The starting design is a 116-residue nanobody that sits against a largely helical face of its target, a transposase IS110-like N-terminal domain-containing protein from Actinomycetes.

The target sequence, possibly a single domain: MIYRGCLHVPRMIVGVNTHKDEHVAVVVDKLGVRIGQRNLPTTNTGYVGLEHWASSLGEIDAFGVEGTGSYGAGLARFLRSQGHKVIEVNRPDRSARRRLGKSDAL

The starting binder: QVQLVESGGGLVRTGGSLRLSCAASGSTISGDVVKWYRQAPGLQREWIATIYSDGSTRYASSVEGRFTGSRENEETVYLYLNNLEPEDTAVYYCEVAPYLEIDFYWGQGTQVTVSS

A model of the two together, with the target as the first chain:
Amino acid sequence: MIYRGCLHVPRMIVGVNTHKDEHVAVVVDKLGVRIGQRNLPTTNTGYVGLEHWASSLGEIDAFGVEGTGSYGAGLARFLRSQGHKVIEVNRPDRSARRRLGKSDAL
Amino acid sequence: QVQLVESGGGLVRTGGSLRLSCAASGSTISGDVVKWYRQAPGLQREWIATIYSDGSTRYASSVEGRFTGSRENEETVYLYLNNLEPEDTAVYYCEVAPYLEIDFYWGQGTQVTVSS
Repeated sequence: MIYRGCLHVPRMIVGVNTHKDEHVAVVVDKLGVRIGQRNLPTTNTGYVGLEHWASSLGEIDAFGVEGTGSYGAGLARFLRSQGHKVIEVNRPDRSARRRLGKSDAL
Repeated sequence: QVQLVESGGGLVRTGGSLRLSCAASGSTISGDVVKWYRQAPGLQREWIATIYSDGSTRYASSVEGRFTGSRENEETVYLYLNNLEPEDTAVYYCEVAPYLEIDFYWGQGTQVTVSS
């Protein structure tokens, strides 16, 4: 009987879109495959829940947080206090999303 | 209802070692993420280690190289404290976050006191 977790957890990046009342977290693996998504409140309790939920899915390489100087500031401070790497991200251009989708046709 | 029990704390001299244990009452924790925190008097609770379900670990810089977390069975997670310093004096807590849940469980803590 294996007495430790023998299955390797995926290494992941968590992207967080931040809003006044809630944050939307999307977890992706190294290949960009979406592993999960969750909305959590913009509160200290919500930050704890977001980090716990994301950590339960696998090992987190980094959080990409929108608006670390605004709605994302509380989350960013909390995540750094938990030892996580936090990278500030900007909202992606909609045109870039369409172009990237077309390039997958190869 | 899951109840966590930390144990293994005590009084030890500078340079000494302790082994802390975290066990869940009425459940296994083999599939869950376990974190260790500590809180010294008058300070905020400090994250010190995470032990993932596959046994991989992550440490705060203040303890890396001295503390080692491990899963040695399905019911208990350990934190080995080596080369202890007076600054390590604190109540140590384990916290369990079940798979896919936002809720978590933690216990009453175990006191570690490091004397010069």

Numbering is sequential along each chain rather than by an antibody scheme. Nothing here is measured in a lab: every structure and every effect is a computed prediction.

The binder's CDR3 lies along the target helix bearing V48, H52 and S56, while K35 in CDR1 forms a salt bridge with target E51. CDR2 meets the target's loops around V9, E59 and H84, and framework residues Y37 and W47 rest against target Q82. Each design is made from, and compared with, the best so far, called the parent sequence.

## Design 1: S53N and Y99W

S53 in CDR2 grazes target R4 and V9, and Y99 in CDR3 rests on target S56. The S53N and Y99W substitutions are predicted to severely compromise affinity for the target. No reliable pose emerges. Both side chains grow, so crowding is possible, but neither can be blamed alone.

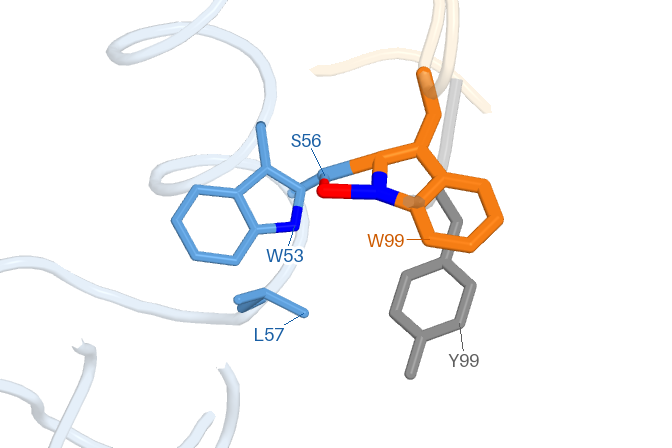
Y99W is shown with the old side chain in gray, the new one in orange, and target W53, S56 and L57 in blue. These views use one predicted model apiece and draw its polar contacts as dashes; the text follows the consensus of the predictions, so the two can differ.

## Design 2: R58K and Y99R

R58 in CDR2 hydrogen-bonds to target H84 and the backbone of Q82 and G83, while binder Y99 lies against target S56. R58K with Y99R is likely a setback. The binder cannot be placed with confidence, so contacts offer no explanation, though this design, like the first, gives up the tyrosine at 99.

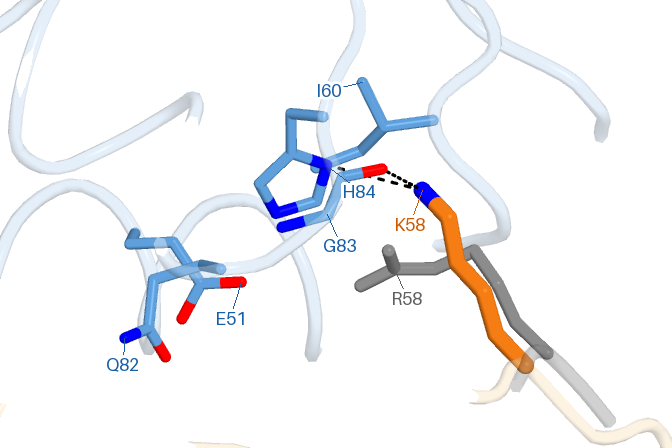
R58K is shown near target Q82, G83 and H84.

## Design 3: P98L and L100G

In CDR3, P98 brushes target S56, and the backbone of L100 hydrogen-bonds to target R38 and S56. In predicted binding, P98L with L100G makes the binder superior to the parent sequence, and both are carried forward. Contacts at these positions stay the same, while binder D54 loses its packing against target H8. Glycine may let the loop form its backbone bonds with less strain, but the contacts do not explain the gain.

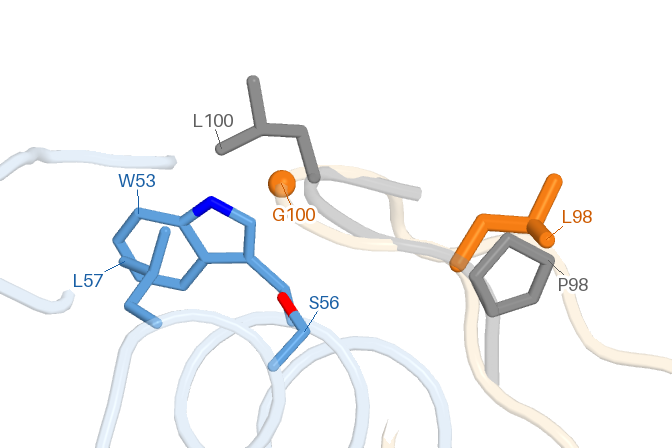
P98L and L100G are shown with target W53, S56 and L57.

## Design 4: D54S

D54 in CDR2 touches target V9 and hydrogen-bonds to its backbone. When you put D54S into the binder, predicted affinity rises, and the substitution is kept. Serine stays against V9 without the hydrogen bond, and binder V33 gains contact with target S55. A small, neutral side chain may be more comfortable than aspartate near the target's acidic E59.

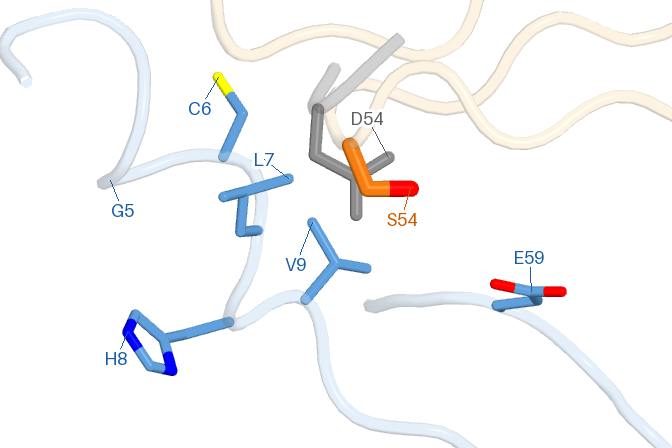
D54S is shown with target H8, V9 and E59.

## Design 5: V33K and F104L

V33 in CDR1 sits against target S55 and S56, and F104 in CDR3 covers target V48 and H52. The V33K and F104L substitutions sharply compromise predicted affinity, leaving no dependable pose. A long, charged lysine may not fit where valine does, and leucine may poorly replace an aromatic ring beside histidine.

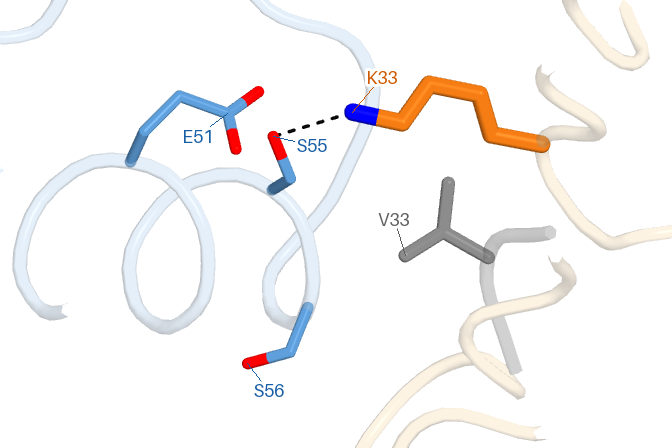
V33K is shown with target E51, S55 and S56.

## Design 6: I102P

I102 in CDR3 nestles against target R38, L40 and G49. I102P is likely a wash, and isoleucine stays. Proline keeps the contacts with R38 and G49 but not L40, which suggests that reaching L40 is dispensable and that the loop tolerates a constrained backbone here.

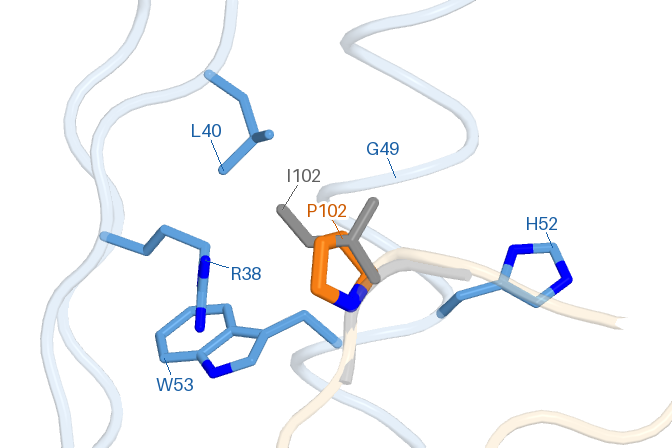
I102P is shown with target R38, L40 and G49.

## Design 7: K35L, Y52V, S54D and S56N

Binder K35 pairs with target E51 and touches H52. In CDR2, Y52 lies over target G58 and E59, S54 meets target V9, and the binder's own S56 hydrogen-bonds to E59. In modelled binding, these four substitutions make the binder far inferior to the parent sequence. No trustworthy pose results. Leucine cannot form the salt bridge and S54D undoes an earlier gain, so both are plausible contributors.

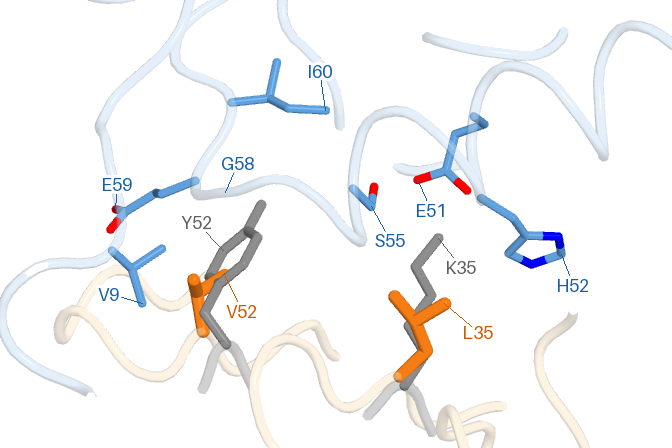
Y52V and K35L are laid onto the earlier design's pose, near target E51, H52, G58 and E59.

## Design 8: S53I

S53 in CDR2 only skims target C6 and V9. When you put S53I into the binder, predicted affinity holds, and the parent sequence is retained. Isoleucine packs against V9, and binder Y52 gains contact with target S55. Extra contacts do not necessarily make a better design.

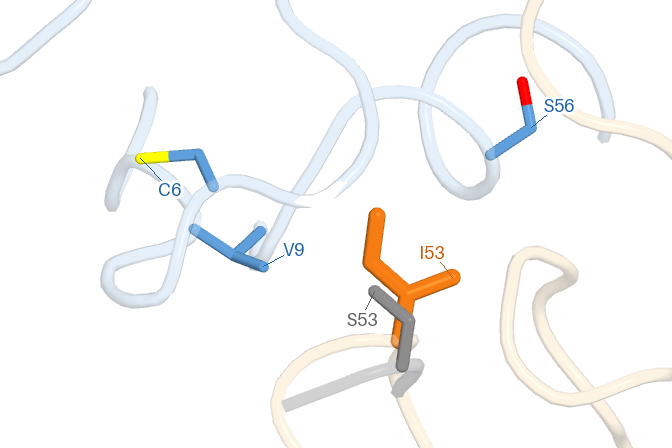
S53I is shown with target C6, V9 and S56.

## Design 9: R58H and A97P

Binder R58 hydrogen-bonds to the backbone of target Q82 and G83, while A97 in CDR3 scarcely reaches target H52 and S56. The R58H and A97P substitutions boost predicted affinity, and both are adopted.

P97 now presses against H52 and S56, whereas H58 gives up arginine's bonds and just brushes target E59. The backbone of binder L98 gains a bond to target S56, and binder S30 meets target Y3, although some packing against target L40, V48 and S55 is lost. Proline may brace CDR3 against the helix, but its effect is not isolated.

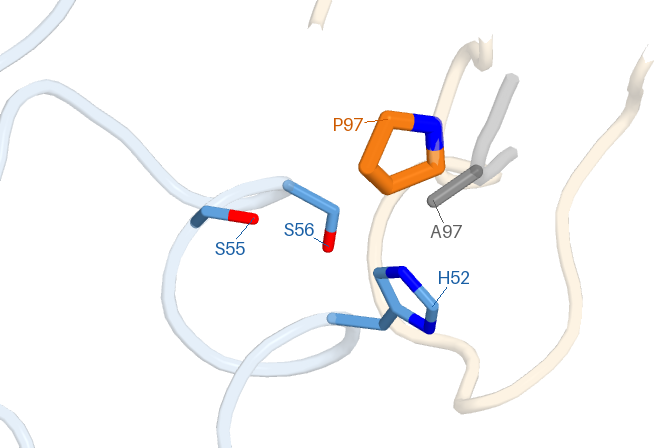
A97P is shown with target H52, S55 and S56.

## Design 10: K35N and E101S

Binder K35 bridges to target E51 and leans on H52, while E101 in CDR3 lightly touches target R38, H52, W53 and S56. K35N with E101S is likely a major setback, and the binder's placement becomes uncertain. Short, neutral asparagine cannot replace the salt bridge, a plausible cause, though E101S may also matter.

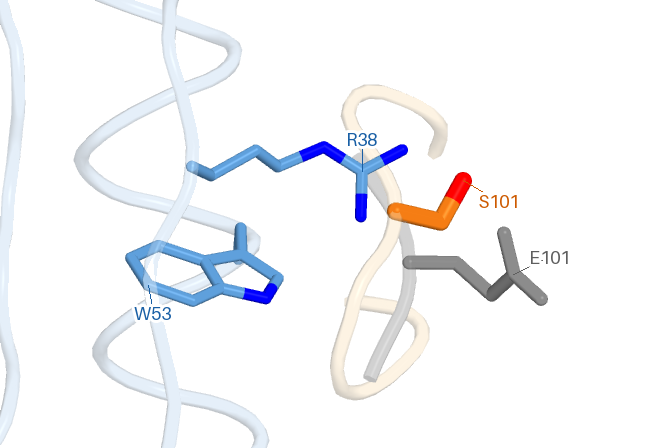
E101S is laid onto the earlier design's pose, near target R38 and W53.

## Design 11: L98G

L98 in CDR3 hydrogen-bonds through its backbone to target S56. In predicted binding, L98G leaves the binder far inferior to the parent sequence. Glycine only grazes target H52 and S56. Binder P97 and G100 also lose their hold on S56, and I102 trades target R38 for T45. Glycine's flexibility probably loosens the loop: a side chain can matter even when the backbone makes the contact.

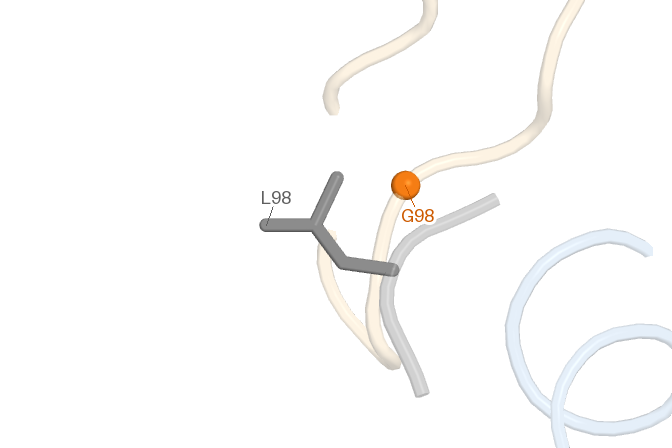
L98G is shown with no target residue close enough to be drawn.

## Design 12: T28S and F104L

T28 in CDR1 rests on target Y3, and binder F104 on target H52. When you put T28S and F104L into the binder, predicted affinity falls steeply. S28 has no steady contact. L104 touches target V48 and H52, but binder P97, L98 and G100 all lose interactions with target S56. The aromatic ring may help position CDR3, though T28S could share the blame.

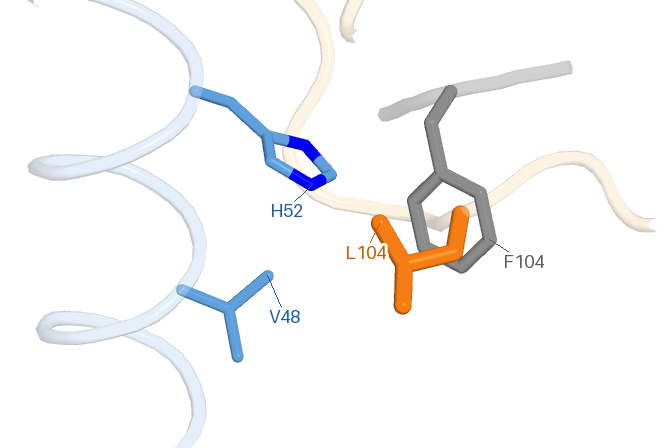
F104L is shown near target V48 and H52, with the old binder laid onto the new pose.

## Design 13: G31D, K35M, S54Y and Y105F

In CDR1, G31 skims target Y3 and R4, and K35 engages target E51 and H52. Binder S54 now hydrogen-bonds to target E59, while Y105 in CDR3 has no stable contact. These four substitutions are predicted to badly compromise affinity, and no convincing pose forms. Losing lysine's charge is again a suspect, as is a bulky tyrosine at 54.

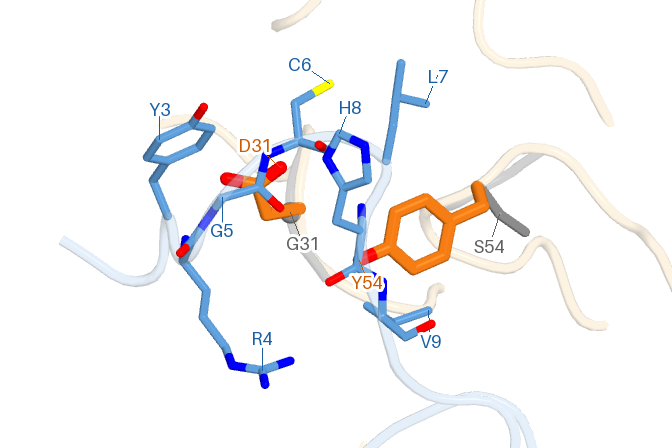
S54Y and G31D are laid onto the earlier design's pose, beside target Y3 through V9.

## Design 14: Y52K and V96Y

Binder Y52 covers target G58 and E59 and hydrogen-bonds to the backbone of I60; V96 in CDR3 makes no lasting contact. Y52K with V96Y is likely a large setback. K52 keeps the E59 and I60 contacts and Y96 stays unengaged, but the pose shifts, breaking the bonds from binder Y37 and S56 to target Q82 and E59, respectively. Position 52 may need a flat ring, or the larger residue at 96 may disturb the loop's base.

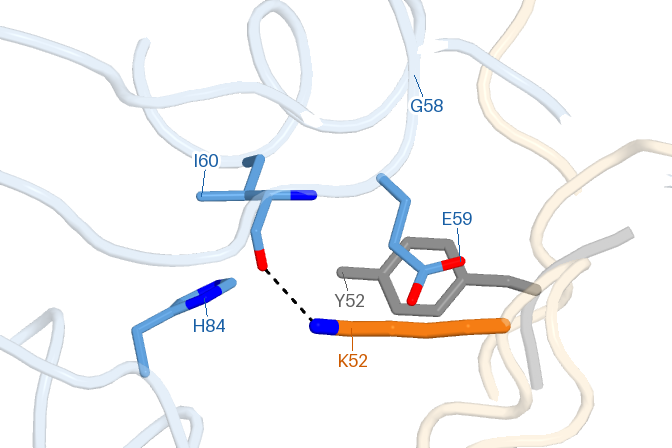
Y52K is shown with target G58, E59, I60 and H84.

## Design 15: D32I and L98V

D32 in CDR1 has no steady partner, and the backbone of binder L98 bonds to target S56. In expected binding, D32I with L98V puts the binder on par with the parent sequence, so neither is kept. I32 reaches target V9, L57 and G58, while binder S30 leaves target Y3. V98 preserves the backbone bond, suggesting that valine supports the loop where glycine does not.

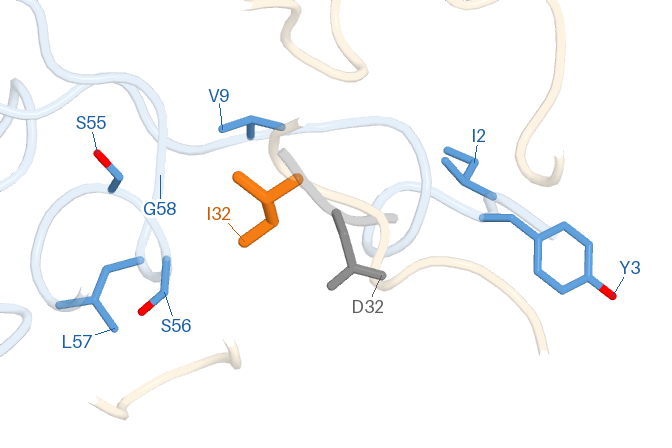
D32I is shown with target V9, L57 and G58.

## Design 16: G100S and F104I

In CDR3, the backbone of G100 bonds to target R38 and S56, and F104 lies against target H52. When you put G100S and F104I into the binder, computed affinity drops sharply. The pose shifts, S100 makes no steady contact, and binder P97 and L98 lose their interactions with target S56, although I104 touches target V48 and H52. Either a changed backbone preference at 100 or the missing ring could unseat the loop.

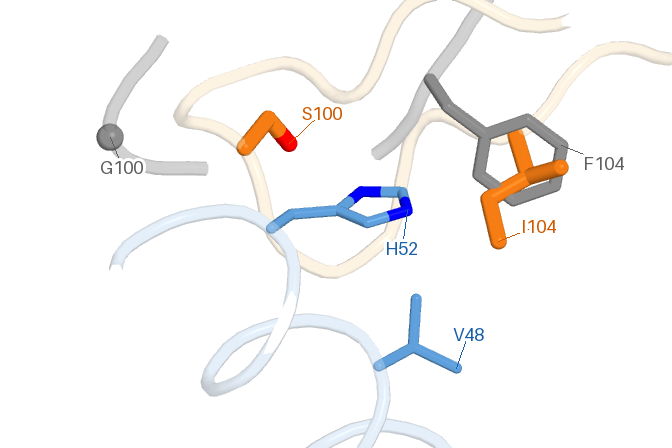
G100S and F104I are shown with target V48 and H52, with the old binder laid onto the new pose.

## Design 17: S27H, Y52W, E95S and Y105Q

Binder Y52 contacts target G58, E59 and I60, and E95 in CDR3 hydrogen-bonds to target H52. Neither S27 in CDR1 nor Y105 in CDR3 has a stable contact. Together, the four substitutions boost predicted affinity, and all are kept.

In a shifted pose, W52 spreads across target E59, I60 and H84. S95 only grazes target H52, but binder E101 now hydrogen-bonds to it and packs against it. H27 and Q105 remain unengaged, and binder Y37 and S56 lose their bonds to target Q82 and E59. The broader ring and the new partner for H52 may outweigh those losses, though no substitution is tested alone.

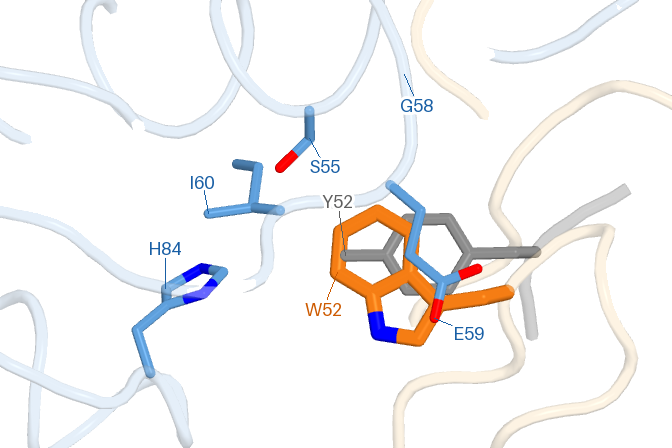
Y52W is shown with target E59, I60 and H84.

## What the predictions favor

Design 17 is the best overall and is predicted to bind far better than the start. It carries S27H, Y52W, D54S, R58H, E95S, A97P, P98L, L100G and Y105Q.

Its sequence: QVQLVESGGGLVRTGGSLRLSCAASGHTISGDVVKWYRQAPGLQREWIATIWSSGSTHYASSVEGRFTGSRENEETVYLYLNNLEPEDTAVYYCSVPLYGEIDFQWGQGTQVTVSS

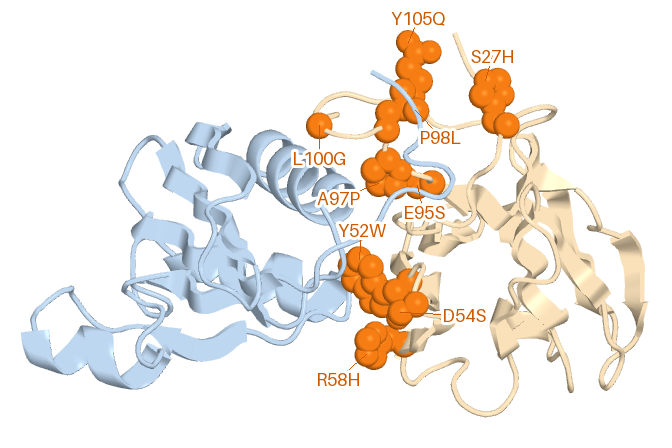
The final complex shows the target in pale blue and the binder in pale orange, with side chains that differ from the start as orange spheres.

The predictions favor a CDR3 fitted closely to the target helix around H52 and S56. In the best design, proline at 97 packs on both, leucine at 98 appears to support the loop, glycine at 100 bonds to S56 through its backbone, and glutamate at 101 engages H52. Tyrosine at 99 rests on target L57, a nonpolar residue at 102 covers target R38 and G49, and phenylalanine at 104 meets target V48 and H52.

Outside CDR3, they favor lysine at 35 opposite target E51, a compact valine at 33 against target S55, and a large aromatic at 52 with a small, neutral residue at 54 near target E59. Framework W47 rests on target Q82 and G83 in both the starting and final designs.

The clearest things to avoid are glycine at 98 and aspartate at 54, each judged by a single substitution. The predictions also disfavor every design that replaces K35 or Y99, or removes the ring at 52 or 104, although those substitutions always come with others.